# Recognizing a mixed polar and oily surface on a perlucin-like protein

A surface that sets oily side chains beside charged ones poses two problems at once. A binder must shield the first kind from water without leaving the second buried and unpaired. This was the situation of a nanobody (VHH) modelled against a perlucin-like protein from Gigantopelta aegis.

Target sequence: MVELTDVVFFGPRTTSTVLLNPNSLNGSCRSPMVEFQASCYLYVHQSEDFVSAMEVCREFDGYLVEIQSSAEDTFLVSLINNVTAPGSNPDVWTGGNDMFSEGHWTWLNSGIKFTYTNWYPGNPSNSWGQENCMQLHFFGGVYKWNDRDCLHKTYFICESESSTDPGVIG

Starting nanobody: QVQLQESGGGLVQAGGSLRLSCAASGTLTRSNLAGWYRQAPGKEREFVATISYLGTTYYADSVKGRFTISRDNAKNTVYLQMNSLKPEDTAVYYCAVYRFLGGGRAYWGQGTQVTVSS

Here is the predicted structure of the unmutated complex.
Amino acid sequence: MVELTDVVFFGPRTTSTVLLNPNSLNGSCRSPMVEFQASCYLYVHQSEDFVSAMEVCREFDGYLVEIQSSAEDTFLVSLINNVTAPGSNPDVWTGGNDMFSEGHWTWLNSGIKFTYTNWYPGNPSNSWGQENCMQLHFFGGVYKWNDRDCLHKTYFICESESSTDPGVIG
Amino acid sequence: QVQLQESGGGLVQAGGSLRLSCAASGTLTRSNLAGWYRQAPGKEREFVATISYLGTTYYADSVKGRFTISRDNAKNTVYLQMNSLKPEDTAVYYCAVYRFLGGGRAYWGQGTQVTVSS
């Protein structure tokens, strides 16, 4: 089991433990998660392949981020920019994949097919079934969606639902 | 190479239960995701559930609370416990494993029929 304090970073990799106890709420989210609309988001500055990132998110009772709208997409880019060094522009795993049916992209946690998309032109690439996981990638000025080999290690964002119950004690 | 064999399908009345099993020929490793999909006549194959080696699970909304995916790593077997079955659950159920080492590949079983009568 991965300790929350060992895998959660806020900002550059010069910091140690950033996740506080469940009583340290940031709006309807446990600190240091950031609330947007009905969800809580956490950027994790630990390089993992897709499945390992998925399992880390589950340790926070969350899942790899699912992007349902342009507003959410824009928020995620601003989150990355706020917590990483200027110009670093890291790749960031999401829950998007076509692992079980090539060309049919779904979100891992919900199983829902993509409706909103923000693919870089020409993506997803015809990679002969080898790039089955979706990451946010910086294409020389803008973050867009890119398909990538699921074994590639990079950073990721976890999502969970916001708590509206003030009695949540973890 | 992974080969998958489903069993446990059959005919059951609405409200009943079935337990599907999927035996894998290779060792299921931490890097594998296992799951169940189903296909009703005239419809596309649809997601039912997945489970990781460490037991992280995801479910389609239509089966949440009724179906439970589990795995026994010592037996190289994945299970789907189906409770409170409805006629709309009638389908061929397929076991699948995604093995991401070596560029990533999905492996599929031959399927097992589940028929739920009203």

Both chains are numbered sequentially, without an antibody numbering scheme, and all mutations were in the binder. Every structure and every change in binding was a computed prediction that no measurement confirmed.

On the target, a helix presented Val51 and Met54 beside charged Glu55 and Arg58, while loops supplied Met99, Phe100, Asn132, Cys150 and Leu151. The binder had a Phe100 of its own, in CDR3.

## The CDR3 contacts and neighbouring CDR1

The first round made p.Phe100Tyr, where the binder's ring had rested on the target's Val51, Cys150 and Leu151. The mutation was expected to reduce affinity. No reliable pose emerged, perhaps because this nonpolar patch offered the added hydroxyl little in return for lost water.

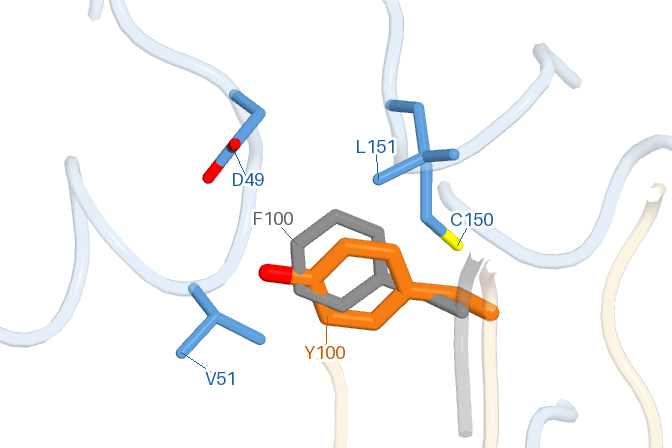
The p.Phe100Tyr mutation near target Val51, Cys150 and Leu151, with the old side chain gray, the new one orange and target residues blue. Each close-up shows one of several predicted models, with close polar atoms joined by dashes; the text goes by what most predictions agree on, which may be fewer bonds.

Round 2 introduced p.Gly104Thr at a CDR3 glycine that grazed the target's Gly129 and Asn132. It was predicted to destabilize the complex. The variant's placement was uncertain, but a branched side chain may have restricted a backbone that needed glycine's freedom.

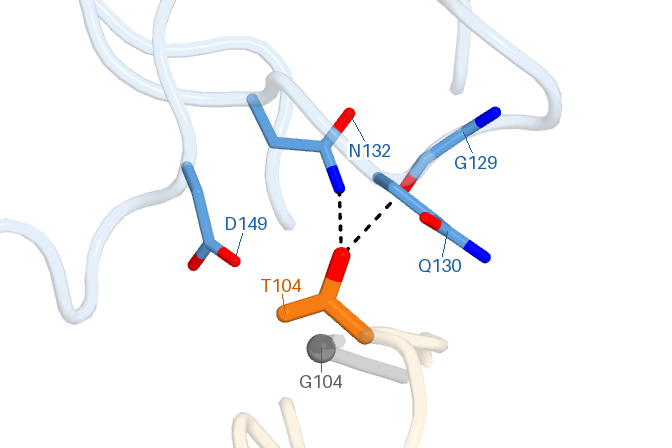
The p.Gly104Thr mutation beside target Gly129, Gln130, Asn132 and Asp149.

Round 3 combined p.Arg30His + p.Leu33Val + p.Tyr98Asp. In CDR1, Arg30 had skimmed the target's Val51 and Leu33 had leaned on its Met54 and Met99. In CDR3, Tyr98 had covered target Met99 and Phe100 while hydrogen-bonding to Asn132. A large reduction in affinity was expected, and no dependable pose was found. Exchanging a ring for a charge beside oily residues was one plausible cause among the three.

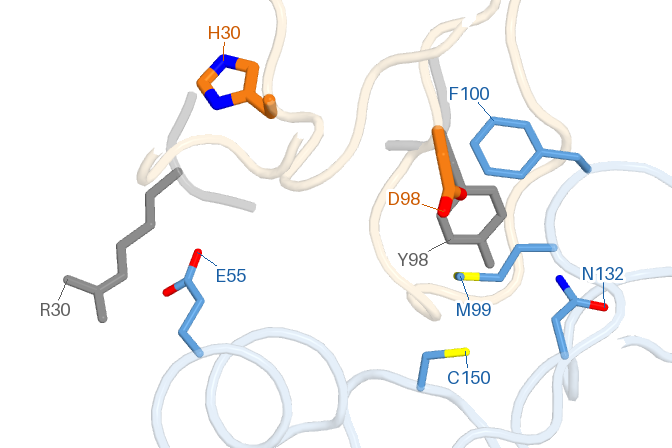
The p.Arg30His and p.Tyr98Asp mutations, overlaid on the earlier design's pose, with target Glu55, Met99, Phe100 and Asn132.

## CDR2 against the helix, and the rim of CDR3

In round 4, p.Leu54Tyr replaced a CDR2 leucine lying against the target's Glu55. Predicted affinity was essentially unchanged, and the leucine stayed. Tyrosine made the same contact, suggesting some tolerance here. Elsewhere, binder Trp108 gained a hydrogen bond to the backbone of target Phe100, without evident benefit.

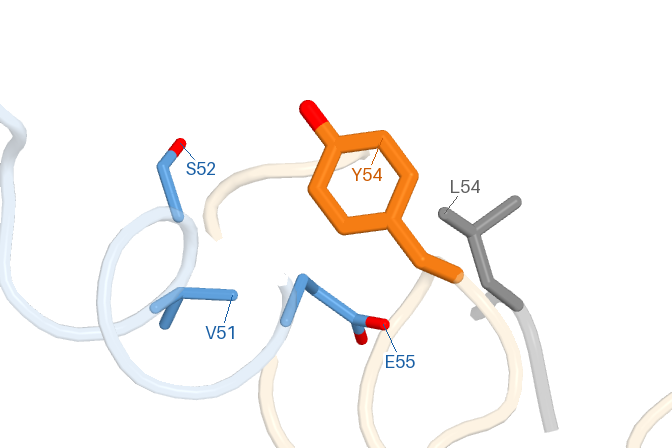
The p.Leu54Tyr mutation near target Val51, Ser52 and Glu55.

Round 5 made p.Thr56Ser + p.Leu101Gln + p.Ala106Val. Thr56 in CDR2 had pressed on the target's Arg58, while in CDR3 Leu101 had brushed target Leu151 and Ala106 had met target Phe100. The set was predicted to stabilize the complex and became the running best. Ser56 kept its contact and added a hydrogen bond to target Glu55, and the backbone of binder Thr57 bonded to target Arg58. The other two positions kept their partners. The polar bonds offered a likely explanation, though this round isolated no mutation.

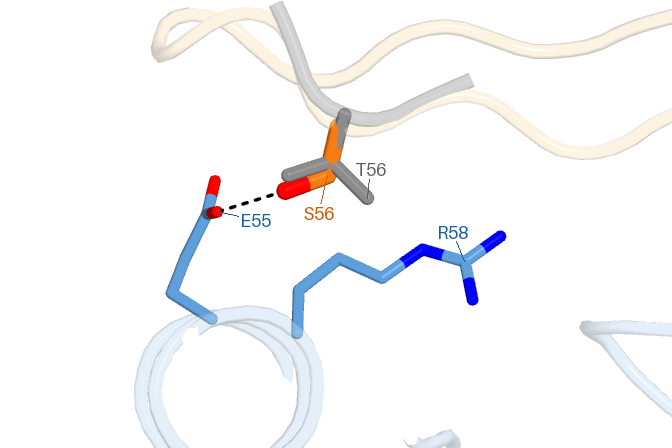
The p.Thr56Ser mutation with target Glu55 and Arg58.

Round 6 tested p.Gly103Asn, at a CDR3 glycine in glancing contact with the target's Gly129 and Gln130. It was expected to reduce affinity. Asparagine touched the same pair just as lightly, so the contacts did not explain the loss.

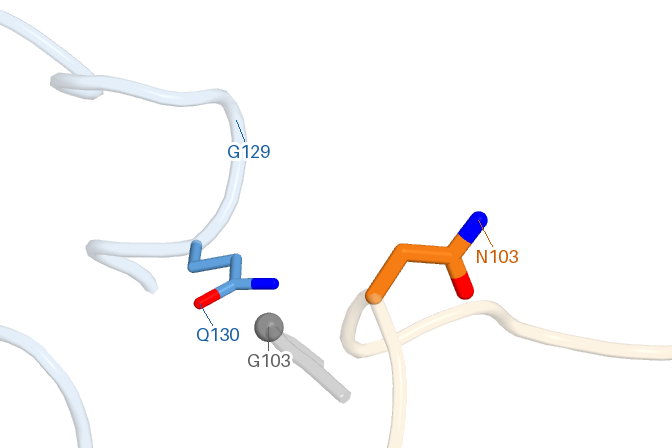
The p.Gly103Asn mutation beside target Gly129 and Gln130.

Round 7 brought together p.Ser52Ala + p.Tyr59Pro + p.Gly104Arg. The binder's Ser52, in CDR2, had hydrogen-bonded to target Glu55. Its Tyr59 had only grazed target Asn109 and Ser110, and its Gly104 target Gly129 and Asn132. Destabilization of the complex was predicted. Ala52 could not make the bond, Pro59 skimmed only Asn109, and Arg104 found no lasting partner. Binder Arg105 gained contact with target Gln130 and a salt bridge to Asp149, which apparently did not make up the difference.

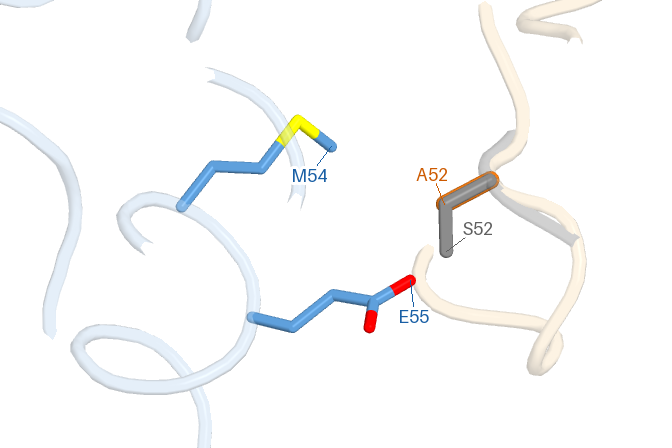
The p.Ser52Ala mutation near target Met54 and Glu55.

## Around the target's Met99 and Phe100

Round 8 made p.Ser56Lys + p.Tyr98Ile + p.Phe100Tyr. Ser56 had engaged the target's Glu55 and Arg58, and Tyr98 its Met99, Phe100 and Asn132. The binder's Phe100 had by now been touching target Met99 as well as Val51, Cys150 and Leu151. The trio was expected to reduce affinity sharply, and the model settled on no trustworthy arrangement. Three established contacts had been altered together, so blame could not be apportioned.

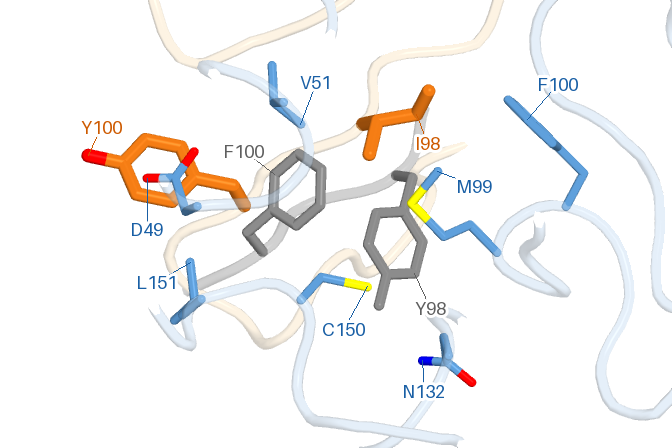
The p.Phe100Tyr and p.Tyr98Ile mutations among target Val51, Met99, Phe100, Asn132, Cys150 and Leu151.

In round 9 came p.Arg30Trp + p.Leu33Ala + p.Val97Met. Leu33 had sat against the target's Met54, Met99 and Phe100, while Arg30 and CDR3's Val97 had lightly met target Val51 and Phe100, respectively. The complex was predicted to be strongly destabilized, with its geometry unresolved. As in round 3, shortening Leu33 may have left a gap, although the two bulkier residues could also have interfered.

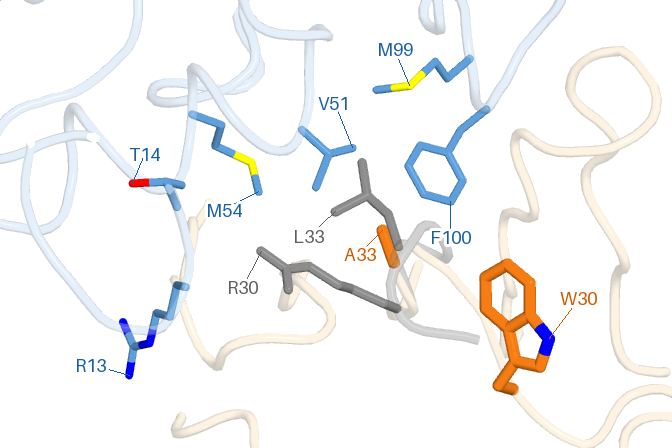
The p.Leu33Ala and p.Arg30Trp mutations, overlaid on the earlier design's pose, with target Val51, Met54, Met99 and Phe100.

Round 10 joined p.Arg30Asn + p.Ser52Asn + p.Gly104Glu. Ser52 had bonded to the target's Glu55, whereas Arg30 had only brushed target Val51, and Gly104 target Gly129 and Asn132. Expected affinity fell steeply. No credible pose was available, but a longer residue at 52 or the loss of glycine at 104 might have contributed.

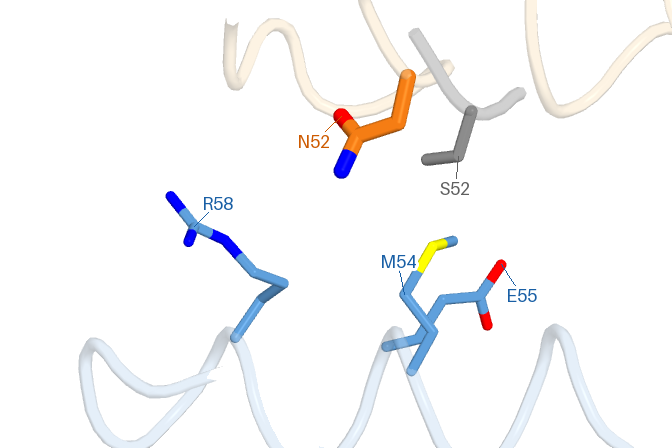
The p.Ser52Asn mutation near target Met54, Glu55 and Arg58.

Round 11 made p.Tyr98Trp alone, replacing the ring that lay on the target's Met99 and Phe100 and bonded to its Asn132. This was predicted to destabilize the complex greatly, and the binder could not be placed with confidence. Aromatic character was apparently not enough. Tyrosine's shape and hydroxyl probably both mattered, consistent with the earlier aspartate and isoleucine variants.

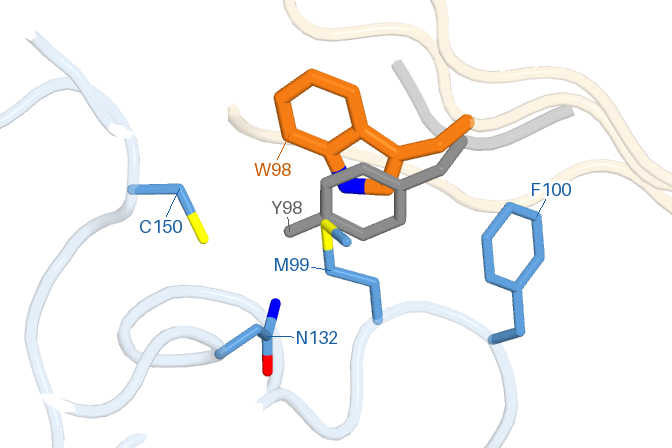
The p.Tyr98Trp mutation, overlaid on the earlier design's pose, with target Met99, Phe100, Asn132 and Cys150.

## Side chains facing Glu55 and the oily patches of the target

Round 12 applied the reversion p.Ser56Thr to the serine that bonded to the target's Glu55 and touched its Arg58. Affinity was expected to drop. Threonine kept the Arg58 contact but lost the hydrogen bond, and binder Tyr58 lost touch with target Arg58. The extra methyl group probably hindered the hydroxyl's positioning, which supported a role for serine in round 5.

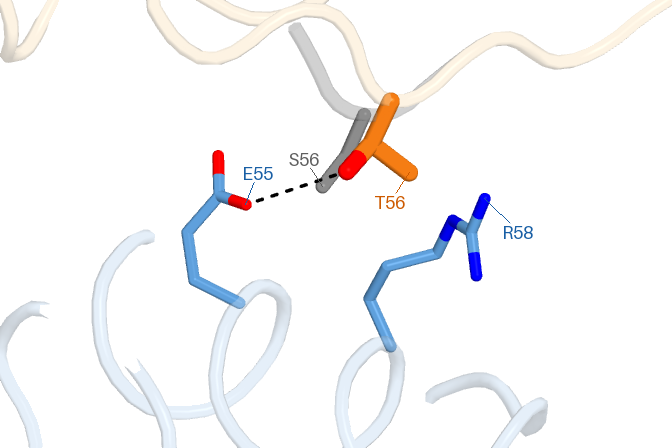
The p.Ser56Thr mutation with target Glu55 and Arg58.

Round 13 made another reversion, p.Val106Ala, where valine had rested on the target's Phe100. It was expected to enhance affinity and entered the running best, alongside Ser56 and Gln101. Alanine touched the same ring, so perhaps the smaller residue simply fitted with less strain. Valine had apparently been a passenger in round 5.

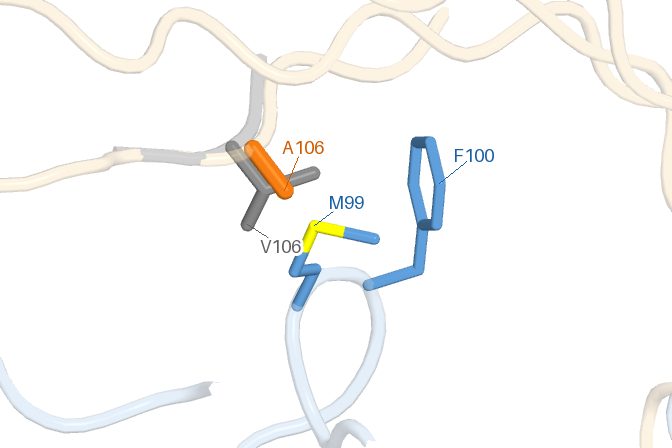
The p.Val106Ala mutation beside target Met99 and Phe100.

Round 14 returned to p.Phe100Tyr, with the binder's phenylalanine lying on target Val51, Met99, Cys150 and Leu151. Severe destabilization of the complex was predicted. Tyrosine retained three of these partners but lost Met99. As in the first round, the hydroxyl seemed poorly suited to this nonpolar setting.

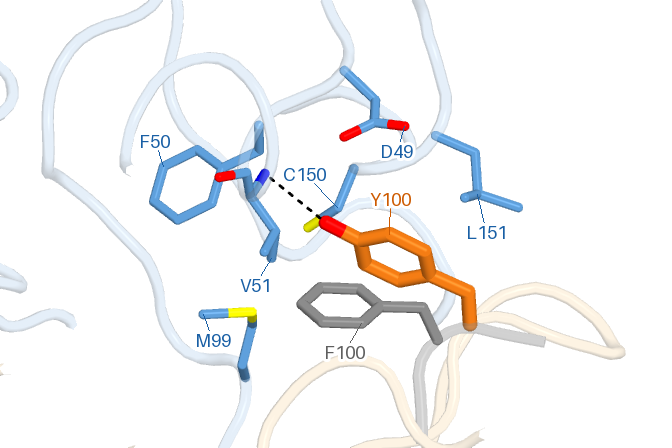
The p.Phe100Tyr mutation among target Val51, Met99, Cys150 and Leu151.

## The two edges, at the target's Arg58 and Gln130

In round 15, p.Tyr58Asn replaced a CDR2 ring spread across the target's Met54, Arg58, Leu108 and Asn109. The mutation was predicted to stabilize the complex and was carried forward. Asparagine gave up Met54, kept Leu108 and Asn109, and hydrogen-bonded to target Arg58. Binder Ser52 gained packing against target Glu55, while Ser56 lost its bond there and Leu33 lost target Met99. The new bond to arginine may have outweighed these losses.

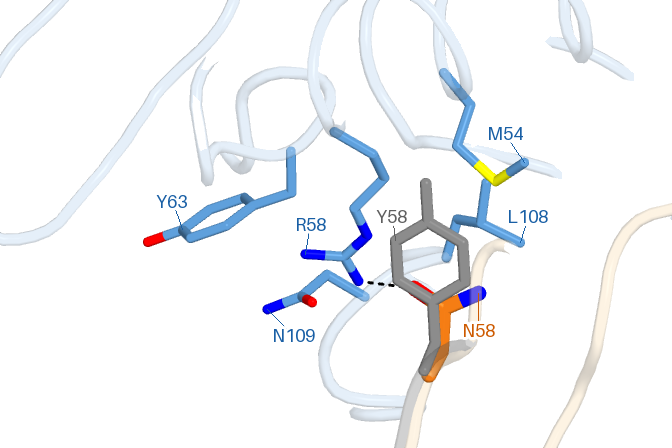
The p.Tyr58Asn mutation with target Met54, Arg58, Leu108 and Asn109.

Round 16 made p.Asn58Tyr + p.Gly103Asn + p.Gly104Thr. Asn58 had bonded to the target's Arg58 and touched its Leu108 and Asn109, Gly103 had skimmed target Gln130, and Gly104 had no persistent partner. The combination was expected to reduce affinity markedly. Tyr58 lay on target Met54, Arg58 and Asn109, and the new CDR3 side chains made only faint contacts. Binder Ser56 recovered its bond and Leu33 met both target methionines, but losing adjacent glycines may have strained the loop.

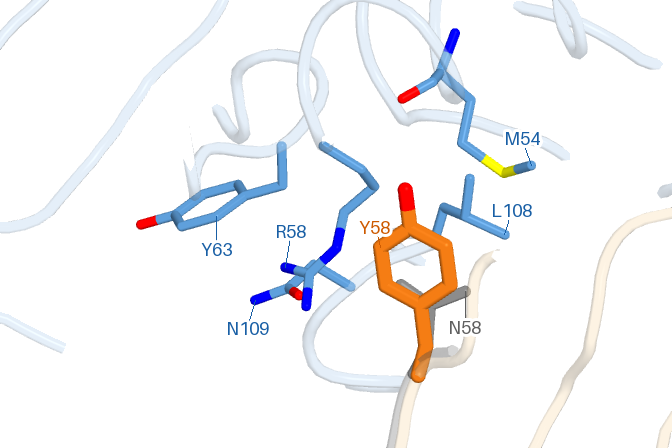
The p.Asn58Tyr mutation with target Met54, Arg58, Leu108 and Asn109.

Round 17 took p.Gly103Asn by itself, at the glycine that just reached the target's Gln130. The prediction was a destabilized complex. Asparagine pressed more fully on Gln130, and binder Thr50 met target Phe100, so these added contacts did not account for the result.

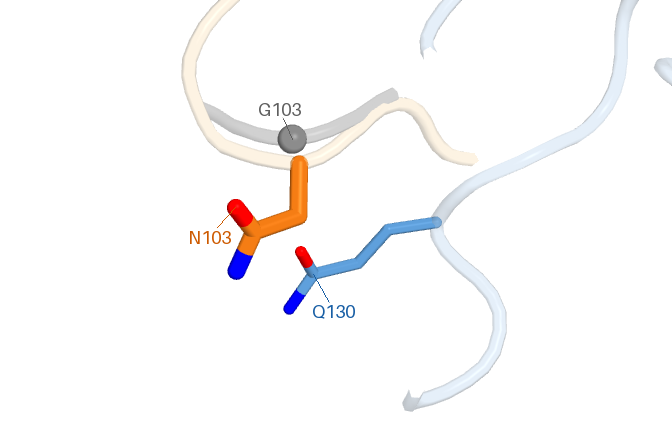
The p.Gly103Asn mutation beside target Gln130.

Round 18 combined p.Ser31Val + p.Asn58Tyr + p.Gly103Asn. Ser31 in CDR1 had lacked a stable partner, Asn58 had engaged the target's Arg58, Leu108 and Asn109, and Gly103 had brushed target Gln130. Together they were expected to enhance affinity, and all three entered the running best. Val31 settled on target Val51, Tyr58 kept asparagine's partners without the hydrogen bond, and Asn103 grazed target Gly129 and Gln130. Binder Ser56 bonded to target Glu55 again, Thr50 met target Phe100, and Gln101 took over target Leu151 from the binder's Phe100. Since the other two exchanges had each been unfavorable in other backgrounds, the valine pairing was the likeliest source of the gain, but it was never tested alone.

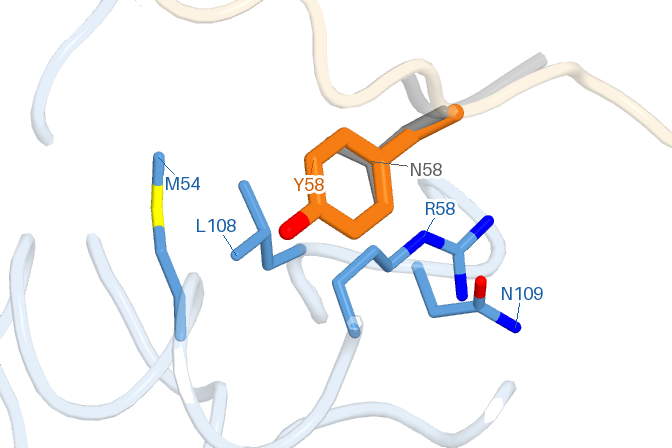
The p.Asn58Tyr mutation near target Met54, Arg58, Leu108 and Asn109.

## The whole interface

The round 18 design was the best overall, differing from the start by p.Ser31Val + p.Thr56Ser + p.Leu101Gln + p.Gly103Asn. These mutations were expected to enhance affinity greatly, and the interface was modelled with confidence.

Final nanobody: QVQLQESGGGLVQAGGSLRLSCAASGTLTRVNLAGWYRQAPGKEREFVATISYLGSTYYADSVKGRFTISRDNAKNTVYLQMNSLKPEDTAVYYCAVYRFQGNGRAYWGQGTQVTVSS

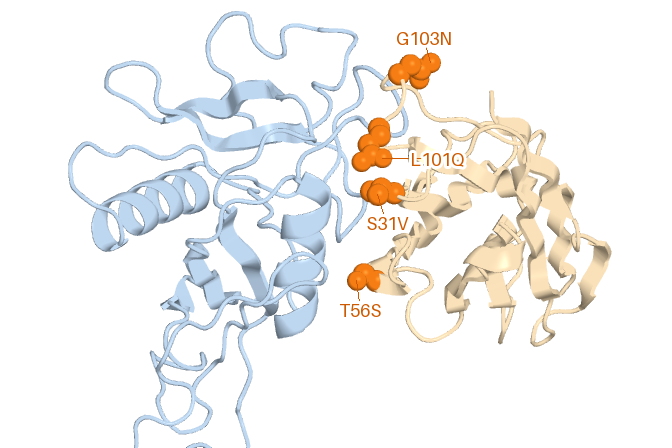
The final complex, with the target pale blue, the binder pale orange and side chains that differ from the start as orange spheres.

The predictions favored a close nonpolar enclosure of the target's Phe100, formed by binder Leu33, Tyr37, Thr50, Ala96, Tyr98, Ala106 and Trp108. Position 98 was best served by tyrosine, which also reached target Asn132, and position 106 by alanine over valine. The binder's position 100 called for phenylalanine against target Val51, Met99 and Cys150, with valine at 31 a probable help.

On the charged side, the predictions favored small hydroxyl residues facing target Glu55, clearly at binder position 56 and more tentatively at 52. Position 58 accepted asparagine or tyrosine according to context, and framework Glu44 formed a salt bridge with target Lys113.

The changes to avoid were a hydroxyl on the binder's Phe100, replacement of Tyr98 or Gly104, and Asn103 introduced alone. Shortening Leu33 also looked unfavorable, though it was only tried alongside other mutations.